Side-chain substitutions in a nanobody against hydrogenase 3 maturation protease

The target is hydrogenase 3 maturation protease, a bacterial enzyme that trims the large subunit of its hydrogenase. The site consists mostly of loops, with a run of aliphatic and aromatic residues beside a short acidic stretch.

Target sequence: MNLQSTKLNSNSATNLVLTVGNSMMGDDGAGPLLAERMAQQPLVDWQVIDGGSAPENVVHRIRALQPTRLIIVDAADMELPPGEIRIIDPERIAEMFIMSTHNLPLNFLIDQLKEDIREVIFVGIQPTLVAFYFPMTDIVKQAVETLYQQLPLWQGDGGFSHL

Starting nanobody: EVQLVESGGGLVQPGGSLTLSCAASGFISDLYVMAWYRQAPGKKRELVAGIWGDGETHYMDSVKGRFTISRDNAKNSVYLQMNSLRAEDTAVYYCARLRTAGTPGPDNMHWGQGTLVTVSS

A model of the two together, with the target as the first chain:
Amino acid sequence: MNLQSTKLNSNSATNLVLTVGNSMMGDDGAGPLLAERMAQQPLVDWQVIDGGSAPENVVHRIRALQPTRLIIVDAADMELPPGEIRIIDPERIAEMFIMSTHNLPLNFLIDQLKEDIREVIFVGIQPTLVAFYFPMTDIVKQAVETLYQQLPLWQGDGGFSHL
Amino acid sequence: EVQLVESGGGLVQPGGSLTLSCAASGFISDLYVMAWYRQAPGKKRELVAGIWGDGETHYMDSVKGRFTISRDNAKNSVYLQMNSLRAEDTAVYYCARLRTAGTPGPDNMHWGQGTLVTVSS
């Protein structure tokens, strides 16, 4: 009987990234770029769902995966230098999205998901420009790669400062 | 609140040149990226060129070396110099004003009404 290895495998870090954003809107494609990066080079114990501009439509998929950790990634106007990465408390998300191109009530979504998921973390990436068909800026692409490289090393808040 | 008016479009032969102008009724400052987009019949609108407040520029690959975007903030104007024109450059060209993130104020993208450029023999 190998109960120890079965339970360890089923309880190993089950981590999910939910990305939010629009790849046709310049740096608002930061989340989708991370999702693409993870799809092209998957990470052990990590999965990704690209929520696009309507992450509420994928709640059932998130719940079916039963992650122990959910990281929500979005471009957010935090009034910081471009490419900065921050952990954002849920209370502040509504303020950030009123000030951003995403006018989404993600705080409500986060509260709903916290009913089922032990750890829900929101990560914002500071954009330079969000505009129709404008390319993503190099500094934001660099921030996405930084976040991707940190995922397999993730502990606590992933080494990122709180906003 | 800002109005953008494009001018300078017309009929030109392949290999010819044309200068587009965009006059803004409102202020265009270092806080805004100014851009030209174009839309060919039956196609989606696409970015042609952009110019940042500090003068840095961006061009789509197909126009690099042929088109030059410039801005004159004192005149609230943006220009697109188009050289070595090709038939595939035929489109309605739009001027746009884009607010950068981290800047206070509403997040607006403003368009002009467009000016038609036709490249044909």
């Amino acid at each position: 009987m190998n109960l120890q290895s079965t339970k360890l495998n089923s309880n190993s870090a089950t981590n999910l990234v939910l990305t939010v954003g629009n790849s046709m809107m310049g740096d608002d494609g930061a989340g989708p770029l991370l999702a693409e990066r993870m799809a092209q080079q998957p990470l052990v114990d990590w999965q990704v769902i690209d929520g696009g501009s309507a992450p509420e439509n994928v709640v059932h998929r998130i719940r079916a995966l039963q992650p122990t950790r959910l990281i929500i990634v979005d471009a957010a106007d935090m009034e910081l230098p471009p490419g900065e990465i921050r952990i954002i408390d849920p209370e502040r998300i509504a303020e950030m999205f009123i000030m951003s191109t995403h006018n989404l009530p993600l705080n409500f979504l986060i509260d709903q998901l916290k009913e089922d998921i032990r750890e829900v973390i929101f990560v914002g990436i500071q954009p330079t420009l969000v505009a129709f068909y404008f390319p993503m800026t190099d500094i934001v692409k660099q921030a996405v790669e930084t976040l991707y490289q940190q995922l397999p090393l993730w502990q606590g808040d992933g080494g990122f400062s709180h906003l | 609140e800002v109005q953008l008016v494009e001018s300078g479009g017309g009929l030109v032969q392949p290999g010819g040149s044309l200068t587009l102008s965009c006059a803004a009724s409102g202020f265009i400052s270092d806080l805004y990226v100014m851009a030209w987009y174009r839309q060919a019949p039956g196609k989606k609108r696409e970015l042609v060129a952009g110019i940042w407040g500090d003068g840095e520029t961006h061009y789509m690959d197909s126009v690099k070396g042929r088109f030059t975007i410039s801005r004159d903030n004192a005149k609230n104007s943006v220009y697109l110099q188009m050289n070595s024109l090709r038939a595939e450059d035929t489109a309605v060209y739009y001027c746009a004003r884009l607010r950068t993130a981290g800047t206070p104020g509403p997040d607006n993208m403003h368009w002009g009404q467009g000016t038609l450029v036709t490249v044909s023999s």

The site covers target residues Gln126 to Pro135, along with Asp77, Glu79 and Leu80. Numbering is sequential along each chain and follows no antibody scheme. All structures and binding outcomes here are computed, and none comes from an experiment. Each variant is built on and compared with the incumbent, meaning the best design so far. Substitutions are always in the nanobody.

1. A101Q replaces a CDR3 alanine that rests on target Pro127 and shares a backbone hydrogen bond with target Thr128. Predicted affinity goes down, so the starting design stays. The variant has no reliable bound structure to inspect, but a polar amide may be a poor partner for the proline ring.

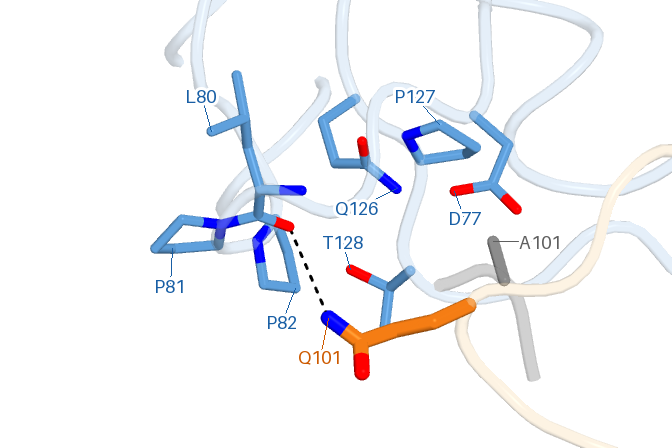
A101Q near target Asp77, Pro127 and Thr128, with the old side chain gray, the new one orange and target residues blue. The close-ups each come from a single predicted structure, whose polar contacts are dashed; the text goes by what most predictions agree on, which may be fewer bonds.

2. A35R and R99F change a CDR1 alanine that grazes target Phe134 and a CDR3 arginine that grazes target Leu129. The modelled effect on binding is detrimental, and both are dropped. No dependable pose emerges. A long, charged side chain may crowd the target's phenylalanine, though either substitution could be responsible.

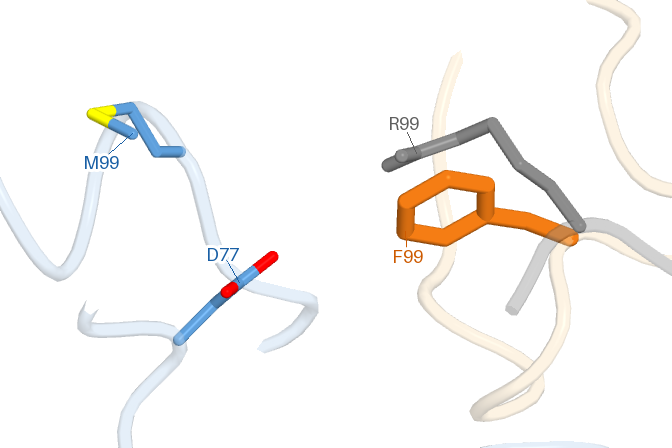
R99F laid onto the incumbent's pose, with target Asp77 and Met99.

3. L98F and M109F both lie in CDR3, where the leucine contacts target Leu129, Ala131 and Phe134 and the methionine contacts target Phe132. Against the incumbent, the computed outcome is negative, and neither is kept. The binding geometry is uncertain. One or both rigid rings may fit poorly where aliphatic chains sat.

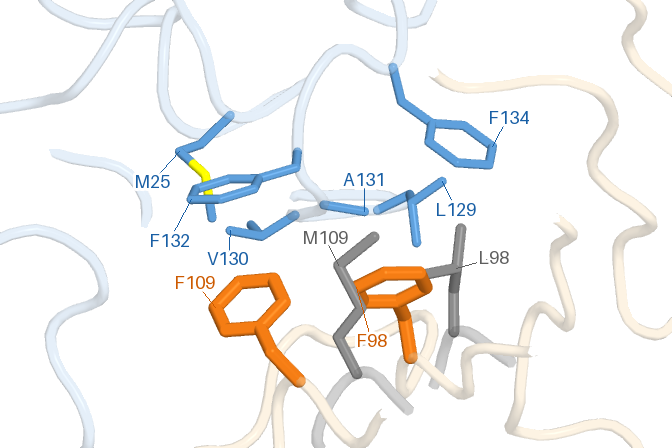
L98F and M109F with target Leu129, Ala131, Phe132 and Phe134.

4. A101M and N108Y replace the alanine beside target Pro127 and Thr128 and a CDR3 asparagine with no consistent target contact. Predicted affinity goes up, and this variant becomes the incumbent. Binder Met101 keeps the backbone hydrogen bond and spreads across target Asp77, Met99, Pro127, Thr128 and Val130, while binder Tyr108 only brushes target Asp77 and Phe97. The methionine's wider packing is a plausible contributor, but the pair shares the credit.

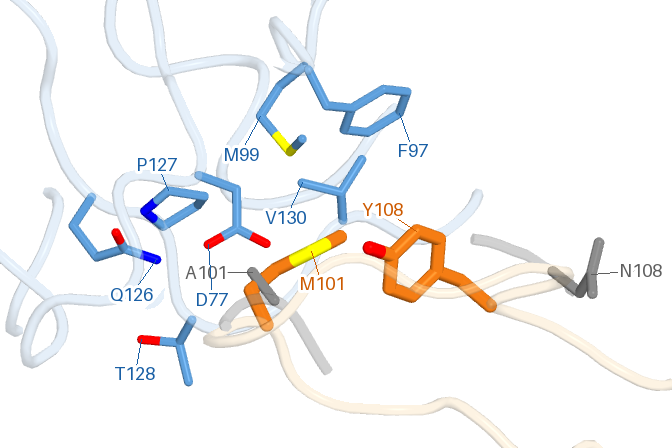
A101M and N108Y with target Asp77, Phe97, Met99, Pro127, Thr128 and Val130.

5. G102A adds a methyl group to a CDR3 glycine whose backbone hydrogen bonds to target Asp77. The expected effect on binding is roughly neutral, and the glycine stays. The alanine makes no lasting contact, which suggests that this hydrogen bond can be lost at little cost.

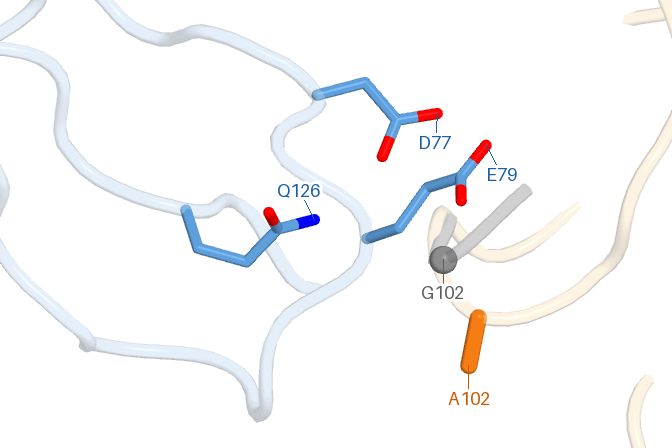
G102A with target Asp77, Glu79 and Gln126.

6. R99I changes the CDR3 arginine that lightly touches target Leu129. Computed against the incumbent, the result is strongly negative for binding, so the arginine is retained. There is no trustworthy pose, and so slight a contact does not explain the loss. The arginine may help shape CDR3 itself.

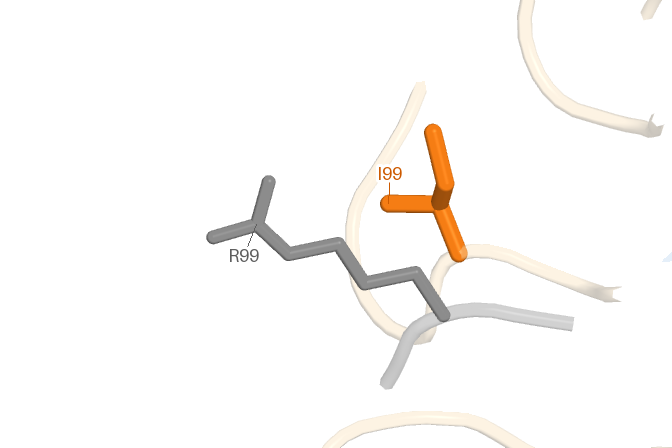
R99I, with no target residue close enough to be drawn.

7. A35K replaces the CDR1 alanine, which in the current incumbent sits against target Phe134. Predicted affinity falls sharply, and the variant is set aside. It cannot be placed on the target with confidence. Lysine probably brings too much length and charge into a tight, nonpolar space, as arginine may have done in variant 2.

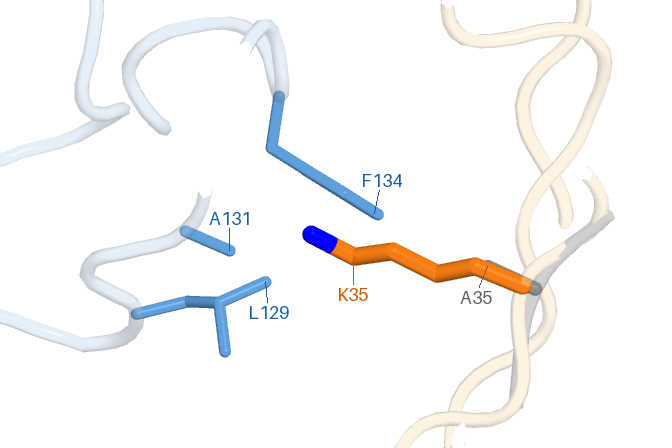
A35K laid onto the incumbent's pose, with target Leu129, Ala131 and Phe134.

8. T100L replaces a CDR3 threonine in glancing contact with target Thr128. The modelled effect on binding is favorable, and the substitution is carried forward. The leucine lightly touches both target Thr128 and Leu129. Extra nonpolar surface beside the target's leucine may help, although such faint contacts explain little.

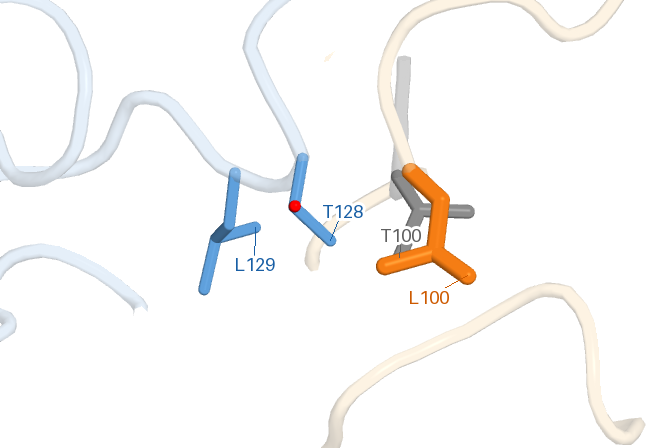
T100L with target Thr128 and Leu129.

9. V33I and L100Y enlarge a CDR1 valine lying against target Leu129 and Phe134 and the CDR3 leucine that skims target Thr128 and Leu129. The computed comparison with the incumbent is strongly negative, and both are discarded. No convincing complex results. Crowding around target Leu129 is possible, but the two effects cannot be separated.

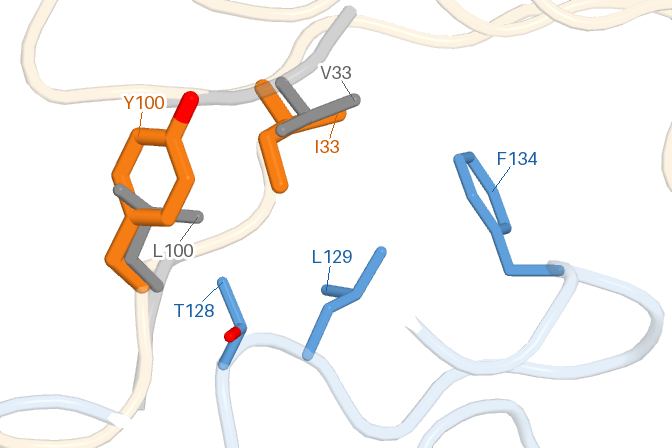
V33I and L100Y with target Thr128, Leu129 and Phe134.

10. H58G removes a CDR2 side chain that leans on target Pro135. Predicted affinity drops, so the histidine stays. Glycine loses that contact, and binder Ala35, Tyr37 and Leu47 lose their packing against target Phe134, Phe132 and Tyr133, respectively, while binder Lys44 picks up target Tyr133. The histidine ring seems to help seat this whole face of the nanobody.

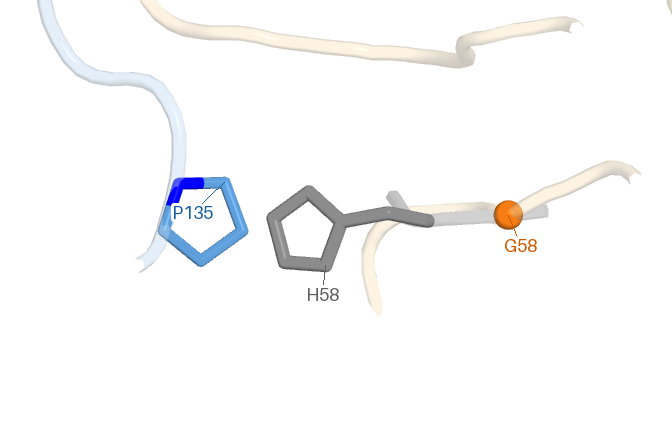
H58G with target Pro135.

11. G102K puts a lysine in place of the glycine whose backbone bonds to target Asp77. The expected effect on binding is severely detrimental, and the incumbent stands. No reliable pose is found. A positive charge looks attractive near target Asp77 and Glu79, but since alanine is tolerated, the loop may simply lack room for a long side chain.

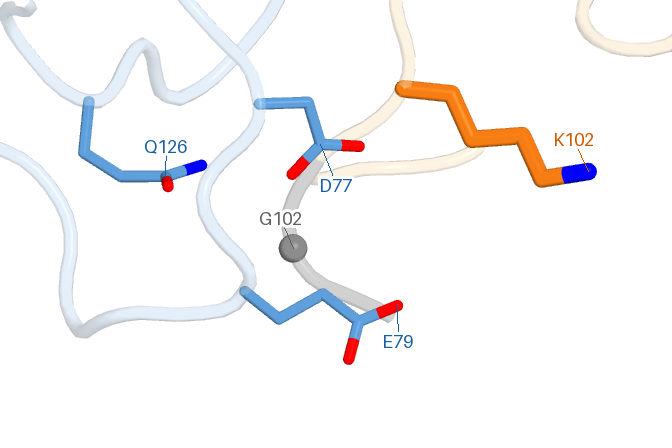
G102K laid onto the incumbent's pose, with target Asp77, Glu79 and Gln126.

12. L98I and M101P change the leucine against target Leu129, Ala131 and Phe134 and the methionine that now covers target Asp77 and Pro127 through Val130. Relative to the incumbent, computed binding is far poorer, and the pair is not adopted. The bound structure is unresolved. Proline restricts the backbone and has no amide hydrogen, so it could disrupt the backbone bond to target Thr128, though this variant alone cannot assign blame.

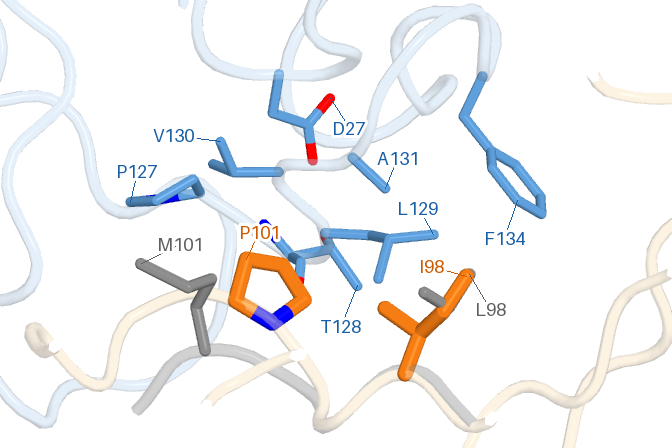
L98I and M101P laid onto the incumbent's pose, with target Pro127, Thr128, Leu129, Ala131 and Phe134.

13. L98I, on its own, moves the branch point of the side chain facing target Leu129, Ala131 and Phe134. Predicted affinity rises, giving a new incumbent. Isoleucine keeps the same partners. Binder Tyr108 now packs against target Val130 and hydrogen bonds to its backbone, while binder Met109 leaves target Ala131. The altered shape probably lets CDR3 settle differently, and the result points to proline as the problem in variant 12.

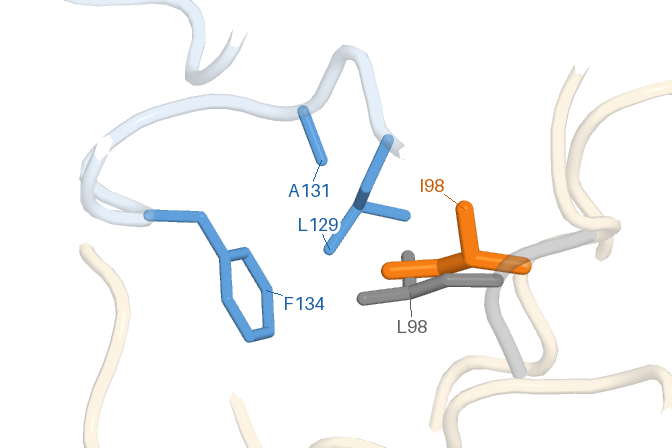
L98I with target Leu129, Ala131 and Phe134.

14. M101Y replaces the methionine, which in this incumbent contacts target Asp77, Pro127 and Thr128. The modelled effect on binding is unfavorable, so methionine remains. Tyrosine keeps the backbone bond to target Thr128 and also reaches target Met99, Leu129 and Val130. However, binder Gly102 loses its bond to target Asp77, and binder Tyr108 loses its hold on target Val130. The ring appears to gain contacts at its neighbors' expense.

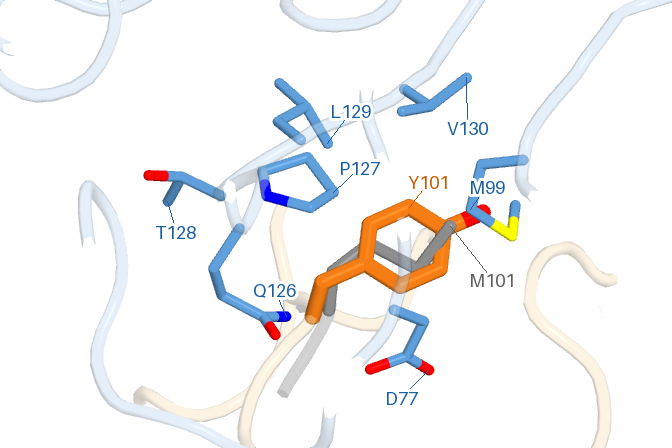
M101Y with target Asp77, Met99 and Pro127 through Val130.

15. I98M and G102W replace the isoleucine on target Leu129, Ala131 and Phe134 and the glycine bonded to target Asp77. The computed outcome against the incumbent is strongly negative, and neither goes forward. There is no credible pose to read. A bulky tryptophan would fit the size limit suggested by G102K, but the methionine may also contribute.

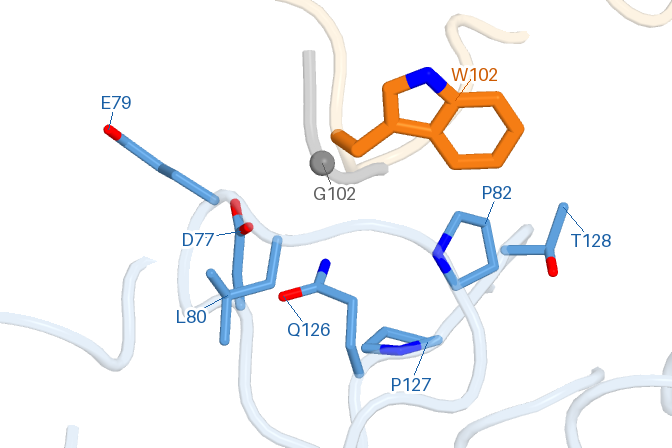
G102W with target Asp77, Glu79, Leu80 and Gln126.

16. M101I puts a branched side chain where methionine meets target Asp77, Pro127 and Thr128. Predicted affinity declines, leaving the incumbent in place. Isoleucine preserves those contacts and the backbone bond and adds target Met99 and Val130, while binder Gly102 loses its bond to target Asp77. G102A loses that bond without a clear penalty, so the contacts do not fully explain the result. A flexible, unbranched chain may suit the loop better.

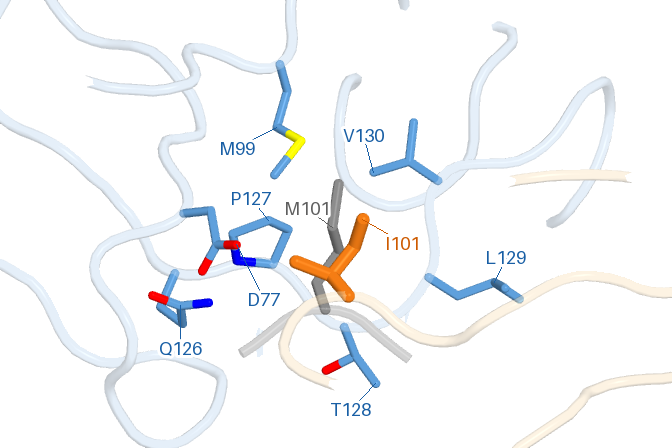
M101I with target Asp77, Met99, Pro127, Thr128 and Val130.

17. G50I and Y108P change a CDR2 glycine that just reaches target Phe134 and the CDR3 tyrosine that packs and hydrogen bonds with target Val130. The expected effect on binding is highly detrimental, and both are rejected. The variant has no well-defined position on the target. Isoleucine could crowd the target's phenylalanine and proline cannot reproduce the tyrosine's interactions, so either may be at fault.

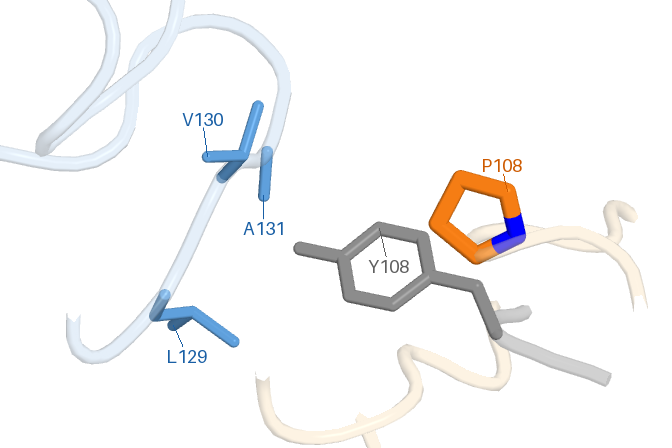
Y108P with target Leu129, Val130 and Ala131.

The best design overall is variant 13, which carries L98I, T100L, A101M and N108Y. Its predicted binding is far better than that of the starting nanobody, with moderate confidence in the modelled interface.

Final nanobody: EVQLVESGGGLVQPGGSLTLSCAASGFISDLYVMAWYRQAPGKKRELVAGIWGDGETHYMDSVKGRFTISRDNAKNSVYLQMNSLRAEDTAVYYCARIRLMGTPGPDYMHWGQGTLVTVSS

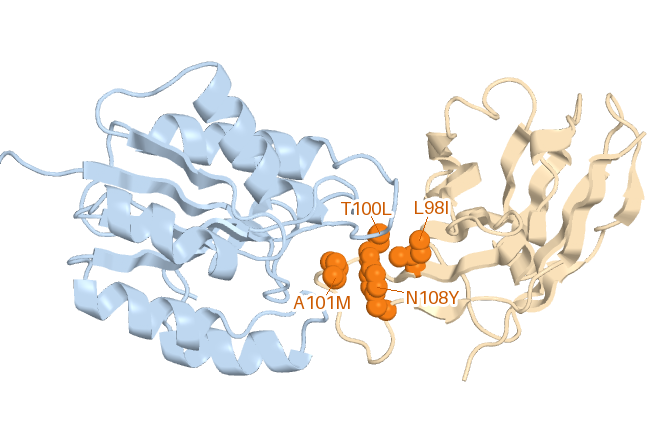
The whole final complex, with the target pale blue, the binder pale orange and the side chains that differ from the start as orange spheres.

For this target, the predictions favor a close-fitting nonpolar surface around its Leu129, Ala131 and Phe134. The binder supplies this through Val33, a small Ala35, Leu47, Trp52, Ile98 and Leu100, with isoleucine preferred to leucine at 98 and leucine to threonine at 100. Alongside, binder His58 rests its ring on target Pro135, and binder Tyr37 and Tyr108 hydrogen bond to the target backbone at Phe132 and Val130. At binder position 101, the favored residue is a flexible methionine with its backbone bonded to target Thr128, followed by glycine or alanine at 102.

The predictions argue against long, charged side chains at binder positions 35 and 102, against glutamine, tyrosine, isoleucine or proline at 101, and against removing the His58 side chain. They also favor keeping binder Arg99 over a hydrophobic replacement, despite its minimal contact with the target.